# Designing a Minibinder Against a Bacteroidales Shikimate Kinase

A protein surface that mixes aromatic and charged side chains poses a double problem: a binder must cover the nonpolar groups while leaving each charge either paired or in water. The mostly helical site considered here, on shikimate kinase from a Bacteroidales bacterium, was such a surface. All structures and outcomes below were computed, and none was measured.

Target sequence: MRVFLIGFMFSGKSTVGKKLASIMNYNFIDTDKYFEQKYKISILDFFEKFGEEMFRKFEHDILKELVVKDNIIISTGGGLPCFNENMDIINQEGISIYLEMPFKAIINRQKNSKQKRPLLQNKTQEEIEEYLKALLTQREPIYKKSKITIEAQNVNFSALKEVIENT

Starting binder, 67 residues: MDWEYALAFLEFLVDRYEDALRDGGDERREELIAVLEMLPIFLEYVAEQLRNGDPPRRRRRHPRAAF

Structure prediction before any mutation:
């Protein structure tokens, strides 16, 4: 099977994805890390040099490459489901799981994150919070097209594995 | 489409090629290969923008020979 983890930035998709892959004896891929390893450029630098629209084209191409793999857990970048009809492809090619996280928890993780995000550069903390709230509001309807929705905090991996295998 | 981004990609390719010529090491070669792998996707993207969008508008260019 192919399992796609969907969620906003800072929701812990890669941490959950690695644990789930270990329990299911599946391979694990993070699409953002896969992009950077394949193209030898950081996502931040790519955005700065070539813009978001070109990044979304390359991101779509990575998704098409990954949907031919099997027995895999795929942690998707937070924007990936929202562009190029990628959410439809995900739901056609595998099992989508939305990791839902309260906005306050997202902001707490954002404040403690070392990872630089292209969409957050050159903003004050107040601007970041306003931006993220608007962005989550915009993206959440797409995330909720996922086949499975779970709370991102306190994941029961044995129960999640059973739900995936019975979907 | 912002044609400045299309020009920036071509400049990036040239820069990676020049880096590989200066430093024959494996890392520089892998970086050049990565940009060459990006090139078909970039070309497809530019062609799509030309077919589906407004004609390219005239933009200020950075002459390479001026340096």
């Amino acid at each position: 099977m192919r399992v796609f983890l969907i969620g906003f930035m800072f929701s812990g998709k890669s941490t959950v994805g690695k644990k789930l892959a270990s329990i299911m004896n599946y391979n694990f891929i993070d699409t953002d890390k896969y992009f950077e390893q394949k193209y030898k450029i950081s996502i931040l630098d790519f955005f700065e040099k070539f813009g978001e629209e070109m990044f979304r084209k390359f991101e779509h191409d990575i998704l098409k490459e990954l949907v031919v793999k099997d027995n895999i857990i795929i942690s998707t970048g937070g924007g990936l489901p929202c562009f190029n009809e990628n959410m439809d492809i995900i739901n056609q090619e595998g099992i989508s799981i939305y990791l839902e996280m309260p906005f306050k928890a997202i902001i707490n993780r954002q404040k403690n994150s070392k990872q630089k995000r292209p969409l957050l550069q050159n903003k004050t903390q107040e601007e970041i919070e306003e931006y993220l709230k608007a962005l989550l509001t915009q993206r959440e309807p797409i995330y909720k097209k996922s086949k499975i929705t779970i709370e991102a905090q306190n994941v029961n991996f044995s129960a999640l594995k059973e739900v995936i295998e019975n979907t | 489409m912002d044609w400045e981004y299309a020009l920036a990609f071509l400049e990036f390719l040239v820069d990676r090629y020049e880096d590989a010529l200066r430093d024959g090491g494996d890392e520089r070669r892998e970086e050049l290969i990565a940009v060459l792998e990006m090139l078909p996707i970039f070309l497809e993207y530019v062609a799509e923008q030309l077919r589906n969008g407004d004609p390219p508008r005239r933009r200020r260019r950075h002459p390479r020979a001026a340096f």

The binder met the site with two helices. Each mutant was compared with its parent, the best design up to that point.

## The aromatic patch and its borders

The first mutant combined F9K and E30F. Binder Phe9, in helix 1, had rested against target Phe50, while Glu30, in helix 2, only grazed target Lys40. The pair was predicted to weaken binding greatly and was discarded. No reliable binding mode emerged. Placing a charged lysine against an aromatic surface was a plausible cause, although E30F may have contributed.

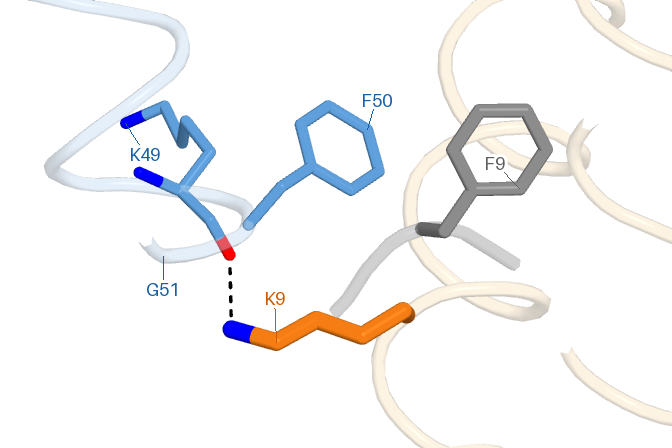
F9K beside target Lys49, Phe50 and Gly51, with the old side chain gray, the new one orange and target residues blue. Here and below, any dashes link polar atoms that lie close in one sampled model; the text goes by what most predictions agree on, which may be fewer bonds.

In L7A/A34V, Leu7 of helix 1 had made no persistent target contact, whereas Ala34 of helix 2 lay against target Tyr39 and Lys40. This mutant was computed to be favorable and became the parent. Val34 kept the same partners, perhaps covering them more fully with its branched side chain, while Ala7 stayed out of contact. Binder Phe9 gained target Phe46 and Phe58, binder Met38 lost Phe46, and binder Arg16 formed a hydrogen bond to the Tyr39 backbone.

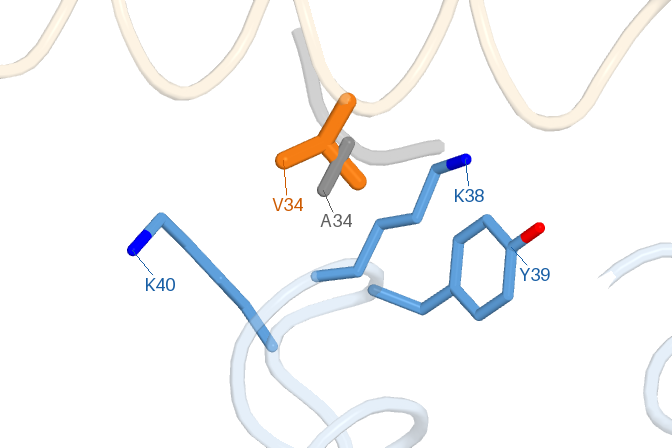
A34V near target Lys38, Tyr39 and Lys40.

F12L/Y45E replaced an aromatic residue in each helix. Phe12 had contacted target Ile41 and Phe50; Tyr45 had hydrogen-bonded to target Glu53 and leaned on Glu53, Met54 and Lys57. Predicted binding weakened sharply, and the parent was retained. The mutant could not be placed reliably. Glu45 may have been repelled by Glu53, and the smaller Leu12 may have covered less nonpolar surface.

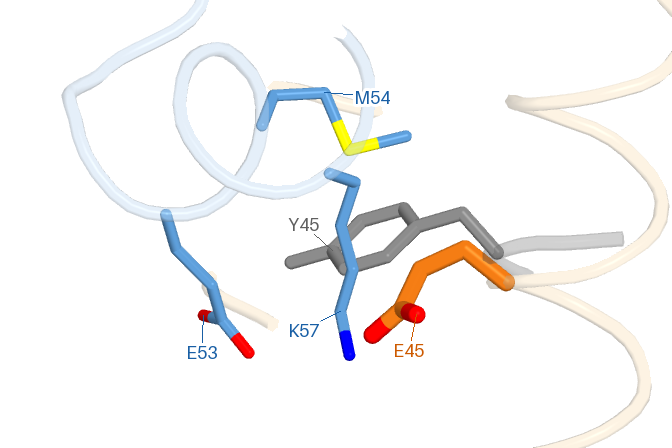
Y45E with target Glu53, Met54 and Lys57.

## The binder's tail

R61P/A65N altered two loop residues near the binder's C-terminus, neither in lasting contact with the target. The computed effect was neutral, so the parent stood. Pro61 and Asn65 likewise found no steady partner, suggesting that these positions contributed little to recognition.

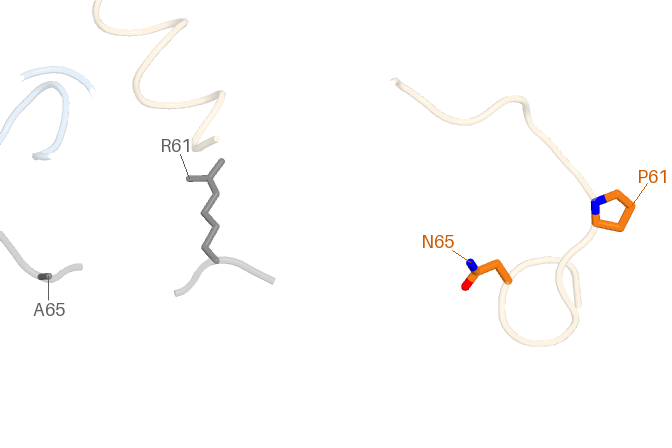
R61P and A65N, with the old binder laid onto the new pose and no target residue near enough to draw.

## The nonpolar center and neighboring charges

F9M/E37A changed Phe9, by then nestled among target Phe46, Phe50, Met54 and Phe58, and Glu37 of helix 2, which brushed target Lys38. The combination was predicted to strengthen binding and was carried forward. Met9 preserved the ring's contacts, and Ala37 lightly touched target Lys38 and Tyr39, although binder Glu44 lost its salt bridge to target Lys57. Flexible methionine may have fitted the cluster more easily, but its effect was not separated from that of E37A.

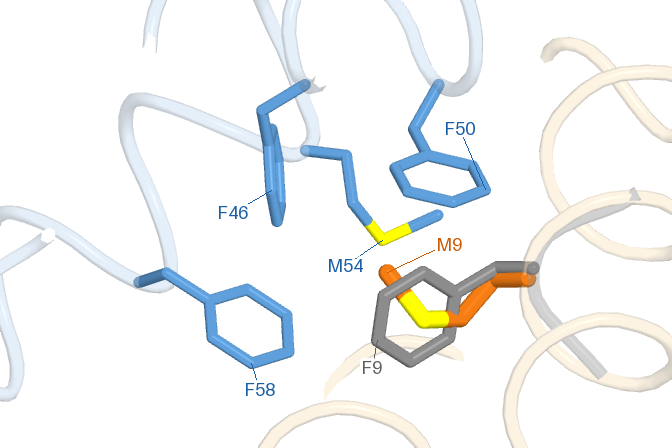
F9M among target Phe46, Phe50, Met54 and Phe58.

P40R/I41V changed adjacent residues of helix 2. Pro40 had lacked a stable partner, and the binder's Ile41 had contacted target Tyr39, Phe58 and Asp61. The computed result was favorable, making this mutant the parent. The binder shifted: Arg40 formed a salt bridge with Asp61, and Val41 lay against target Lys57, Phe58 and Asp61. Binder Glu31 paired with target Lys40, while Arg16 lost a hydrogen bond to that lysine's backbone and Glu44 came near the like-charged Asp61. The new ion pairs probably outweighed these costs, and removing proline may also have regularized the helix.

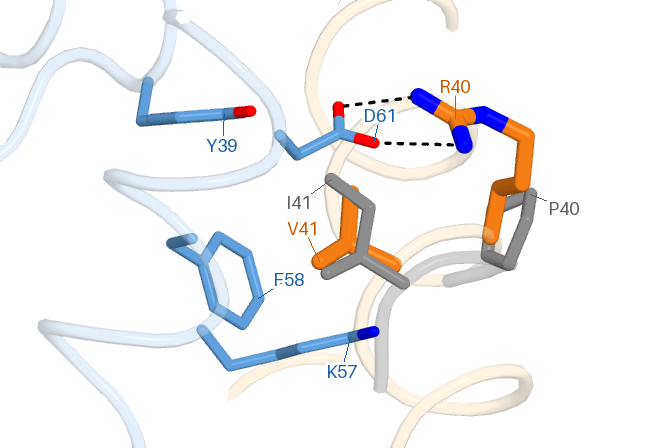
P40R and I41V near target Tyr39, Lys57, Phe58 and Asp61.

In R16Y/F42L, Arg16 of helix 1 had hydrogen-bonded to the backbone of target Tyr39, and Phe42 of helix 2 had touched target Met54. The mutant was computed to be strongly unfavorable and was dropped. With no dependable complex to inspect, the cause remained uncertain. Tyrosine might have been unable to reproduce arginine's hydrogen bond, and leucine offered less surface than phenylalanine.

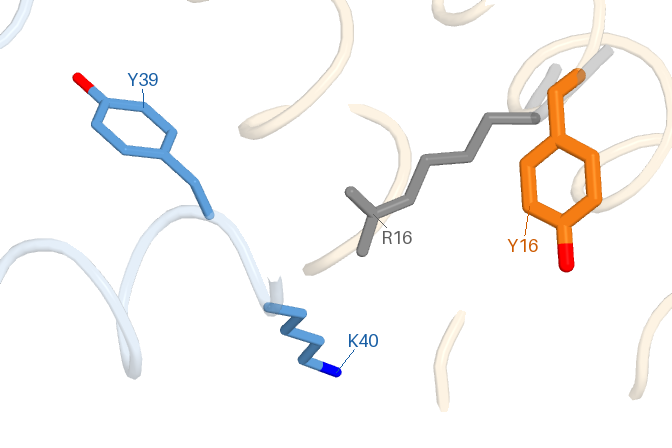
R16Y near target Tyr39 and Lys40, with the mutant laid onto the parent's pose.

M9L/E30N replaced the methionine in the target's Phe46, Phe50, Met54 and Phe58 cluster, along with a glutamate that now formed a salt bridge to target Lys40. Predicted binding was essentially unchanged, and the parent remained. Leu9 retained the cluster contacts except Phe46, while Asn30 only skimmed Lys40. Position 9 apparently accepted different nonpolar shapes, and binder Glu31 may have sufficed as the lysine's partner.

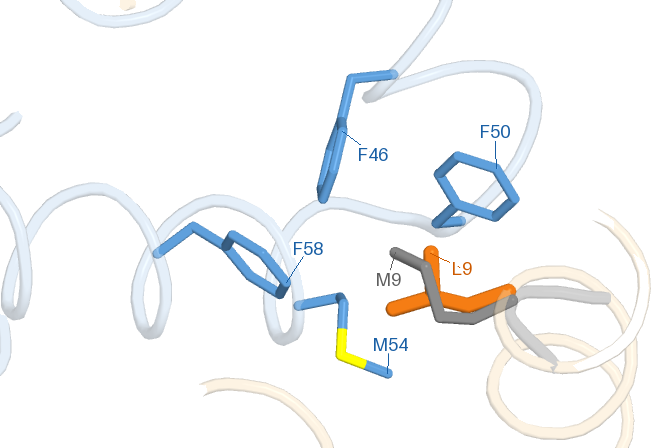
M9L among target Phe46, Phe50, Met54 and Phe58.

A8S/F12Y added hydroxyl groups to helix 1, where Ala8 had touched target Phe50 and Phe12 had touched target Ile41 and Phe50. The calculation showed little difference, and neither mutation was kept. Both new residues retained these partners, presumably because they remained similar in shape and their hydroxyls could reach water.

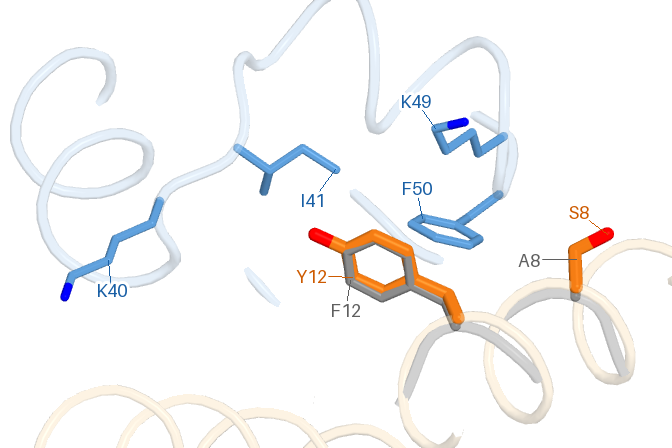
A8S and F12Y near target Lys40, Ile41, Lys49 and Phe50.

R16Y/V41H exchanged the arginine bonded to the target's Tyr39 backbone and the valine lying against target Lys57, Phe58 and Asp61. A large loss of binding was predicted, leaving the parent in place. No well-defined complex resulted. Histidine may have been too bulky or polar for valine's place, but the loss of Arg16 was an equally possible explanation.

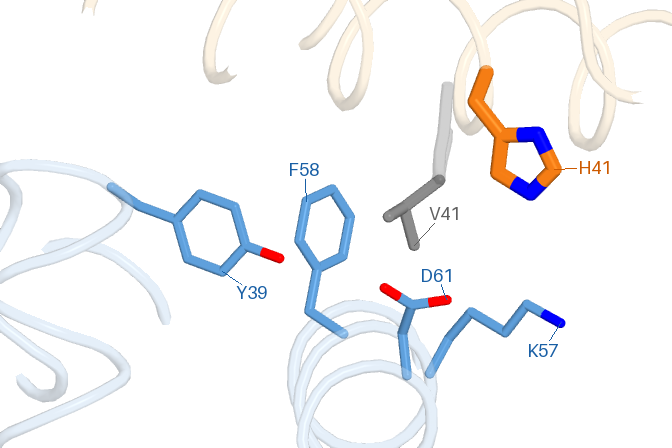
V41H near target Tyr39, Lys57, Phe58 and Asp61, with the mutant laid onto the parent's pose.

E30A/F42L altered the glutamate paired with target Lys40 and the phenylalanine beside target Met54. The pair was computed to be unfavorable and was not adopted. Ala30 made only glancing contact with Lys40, Leu42 still reached Met54, and binder Phe12 gained target Lys49. Because the same salt bridge had been lost harmlessly in M9L/E30N, poorer filling at position 42 was the likelier explanation, though it was not tested alone.

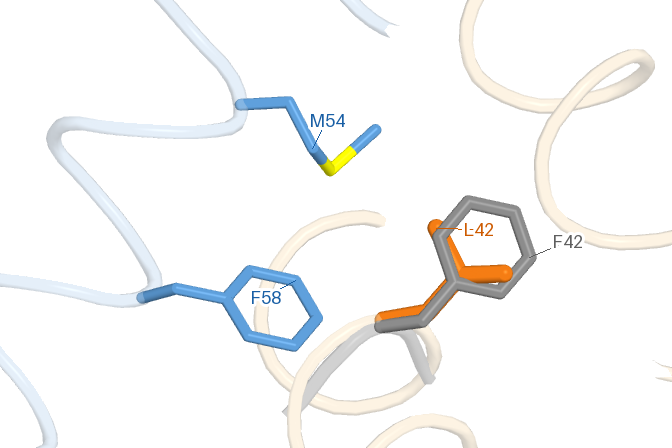
F42L beside target Met54 and Phe58.

## The periphery and the helix faces

E4D/Y5D changed the start of helix 1. Glu4 had no regular target contact, while Tyr5 had lain across target Lys49, Phe50 and Gly51. The mutations made no appreciable difference to predicted binding and were set aside. Asp4 remained unengaged, and Asp5 touched only Phe50, suggesting that the tyrosine's wider coverage at this edge was dispensable.

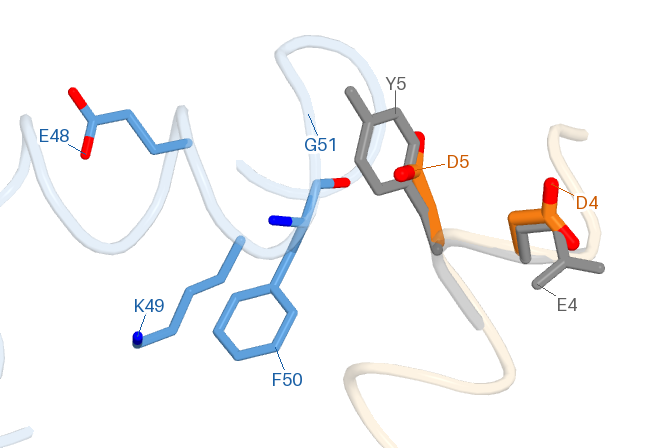
E4D and Y5D near target Glu48, Lys49, Phe50 and Gly51.

F12W/R40A enlarged the ring against target Ile41 and Phe50 and shortened the side chain paired with target Asp61. This mutant was predicted to weaken binding, so the parent was kept. Trp12 held its contacts, but Ala40 made none consistently. The binder moved, separating its Glu30 from target Lys40 and its Val34 from target Tyr39 and Lys40. Either the bulkier ring or the missing salt bridge could have caused the displacement.

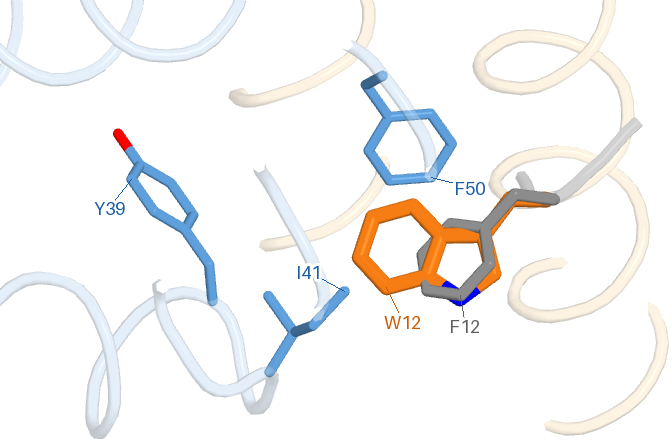
F12W beside target Tyr39, Ile41 and Phe50.

In E44W/Y45A, Glu44 of helix 2 had sat near target Asp61, while Tyr45 had contacted target Glu53, Met54 and Lys57, hydrogen-bonding to the glutamate. The computed outcome was about even, and the parent was unchanged. After a shift in position, Trp44 had no steady partner, Ala45 touched only Lys57, and binder Val41 lost that lysine. Relief of charge repulsion may have offset the lost contacts. Tyr45 was thus not indispensable here, suggesting that F12L/Y45E had suffered from more than the loss of that ring.

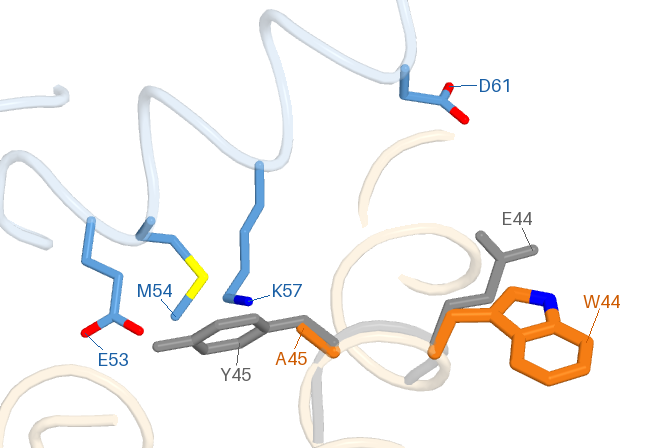
E44W and Y45A near target Glu53, Met54, Lys57 and Asp61.

V41W/E44K replaced the valine against target Lys57, Phe58 and Asp61, and reversed the negative charge beside Asp61. The combination was computed to be highly unfavorable and was rejected. The binder found no credible position. Tryptophan probably crowded the space occupied by valine, although Lys44 might also have been repelled by Lys57.

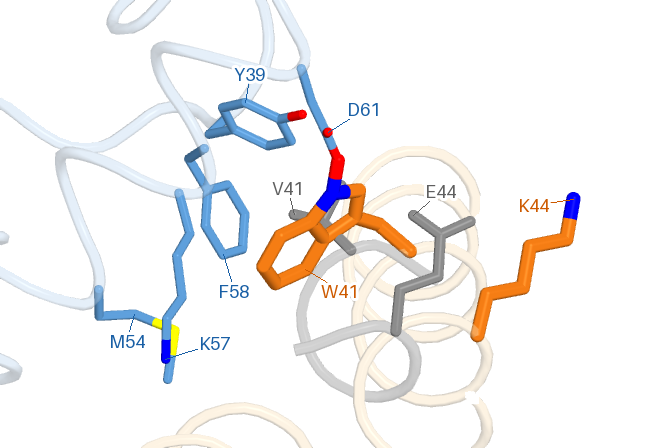
V41W and E44K near target Tyr39, Met54, Lys57, Phe58 and Asp61.

R16Y/Q49G changed the hydrogen-bond donor to the target's Tyr39 backbone and a helix 2 glutamine that just reached target Glu53. Binding was predicted to weaken severely, and the parent stayed. The binding mode was unresolved. Glycine could have destabilized the helix, but every mutant containing R16Y had behaved this way, implicating that mutation without isolating it.

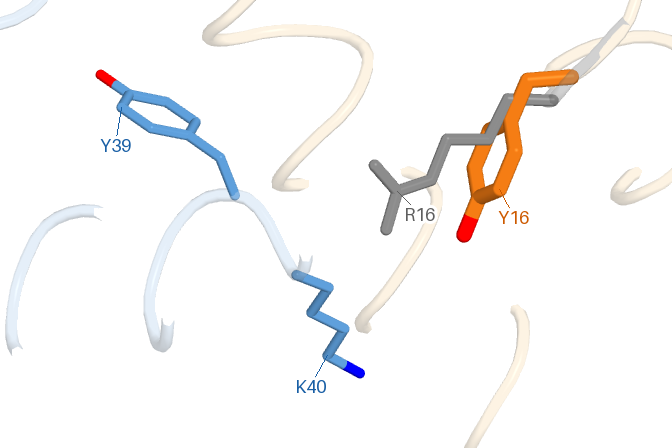
R16Y beside target Tyr39 and Lys40, with the mutant laid onto the parent's pose.

## What the target favored

The best design carried L7A/F9M/A34V/E37A/P40R/I41V. It was predicted to bind far more strongly than the starting design, through a confidently modelled interface.

Final sequence: MDWEYAAAMLEFLVDRYEDALRDGGDERREELIVVLAMLRVFLEYVAEQLRNGDPPRRRRRHPRAAF

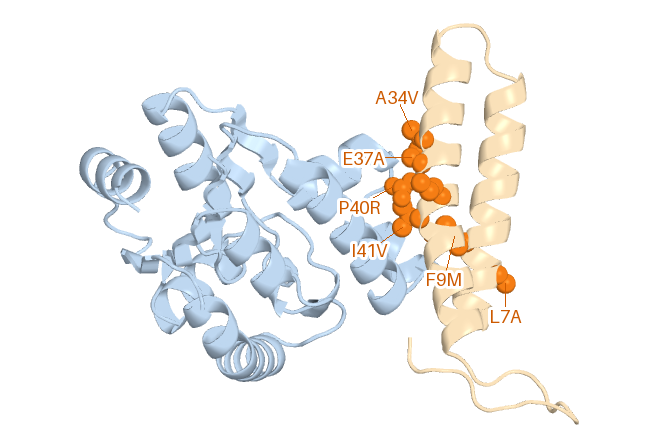
The final complex, with the target pale blue, the binder pale orange and side chains that differ from the start shown as orange spheres.

The predictions favored nonpolar coverage of the target's aromatic center: methionine or leucine at binder position 9, phenylalanine or tyrosine at 12, valine at 34 and 41, and probably phenylalanine at 42. Around this center they favored Arg16 near the target's Tyr39 backbone, Arg40 opposite target Asp61, and an acid at 30 or 31 facing target Lys40. Binder positions 5, 8, 61 and 65 appeared tolerant.

Because mutations came in pairs, individual assignments remained inferences. With that caution, the predictions argued against lysine at 9, tyrosine at 16, large rings at 41, an acid at 45 facing target Glu53, and tryptophan at 12 combined with the loss of Arg40.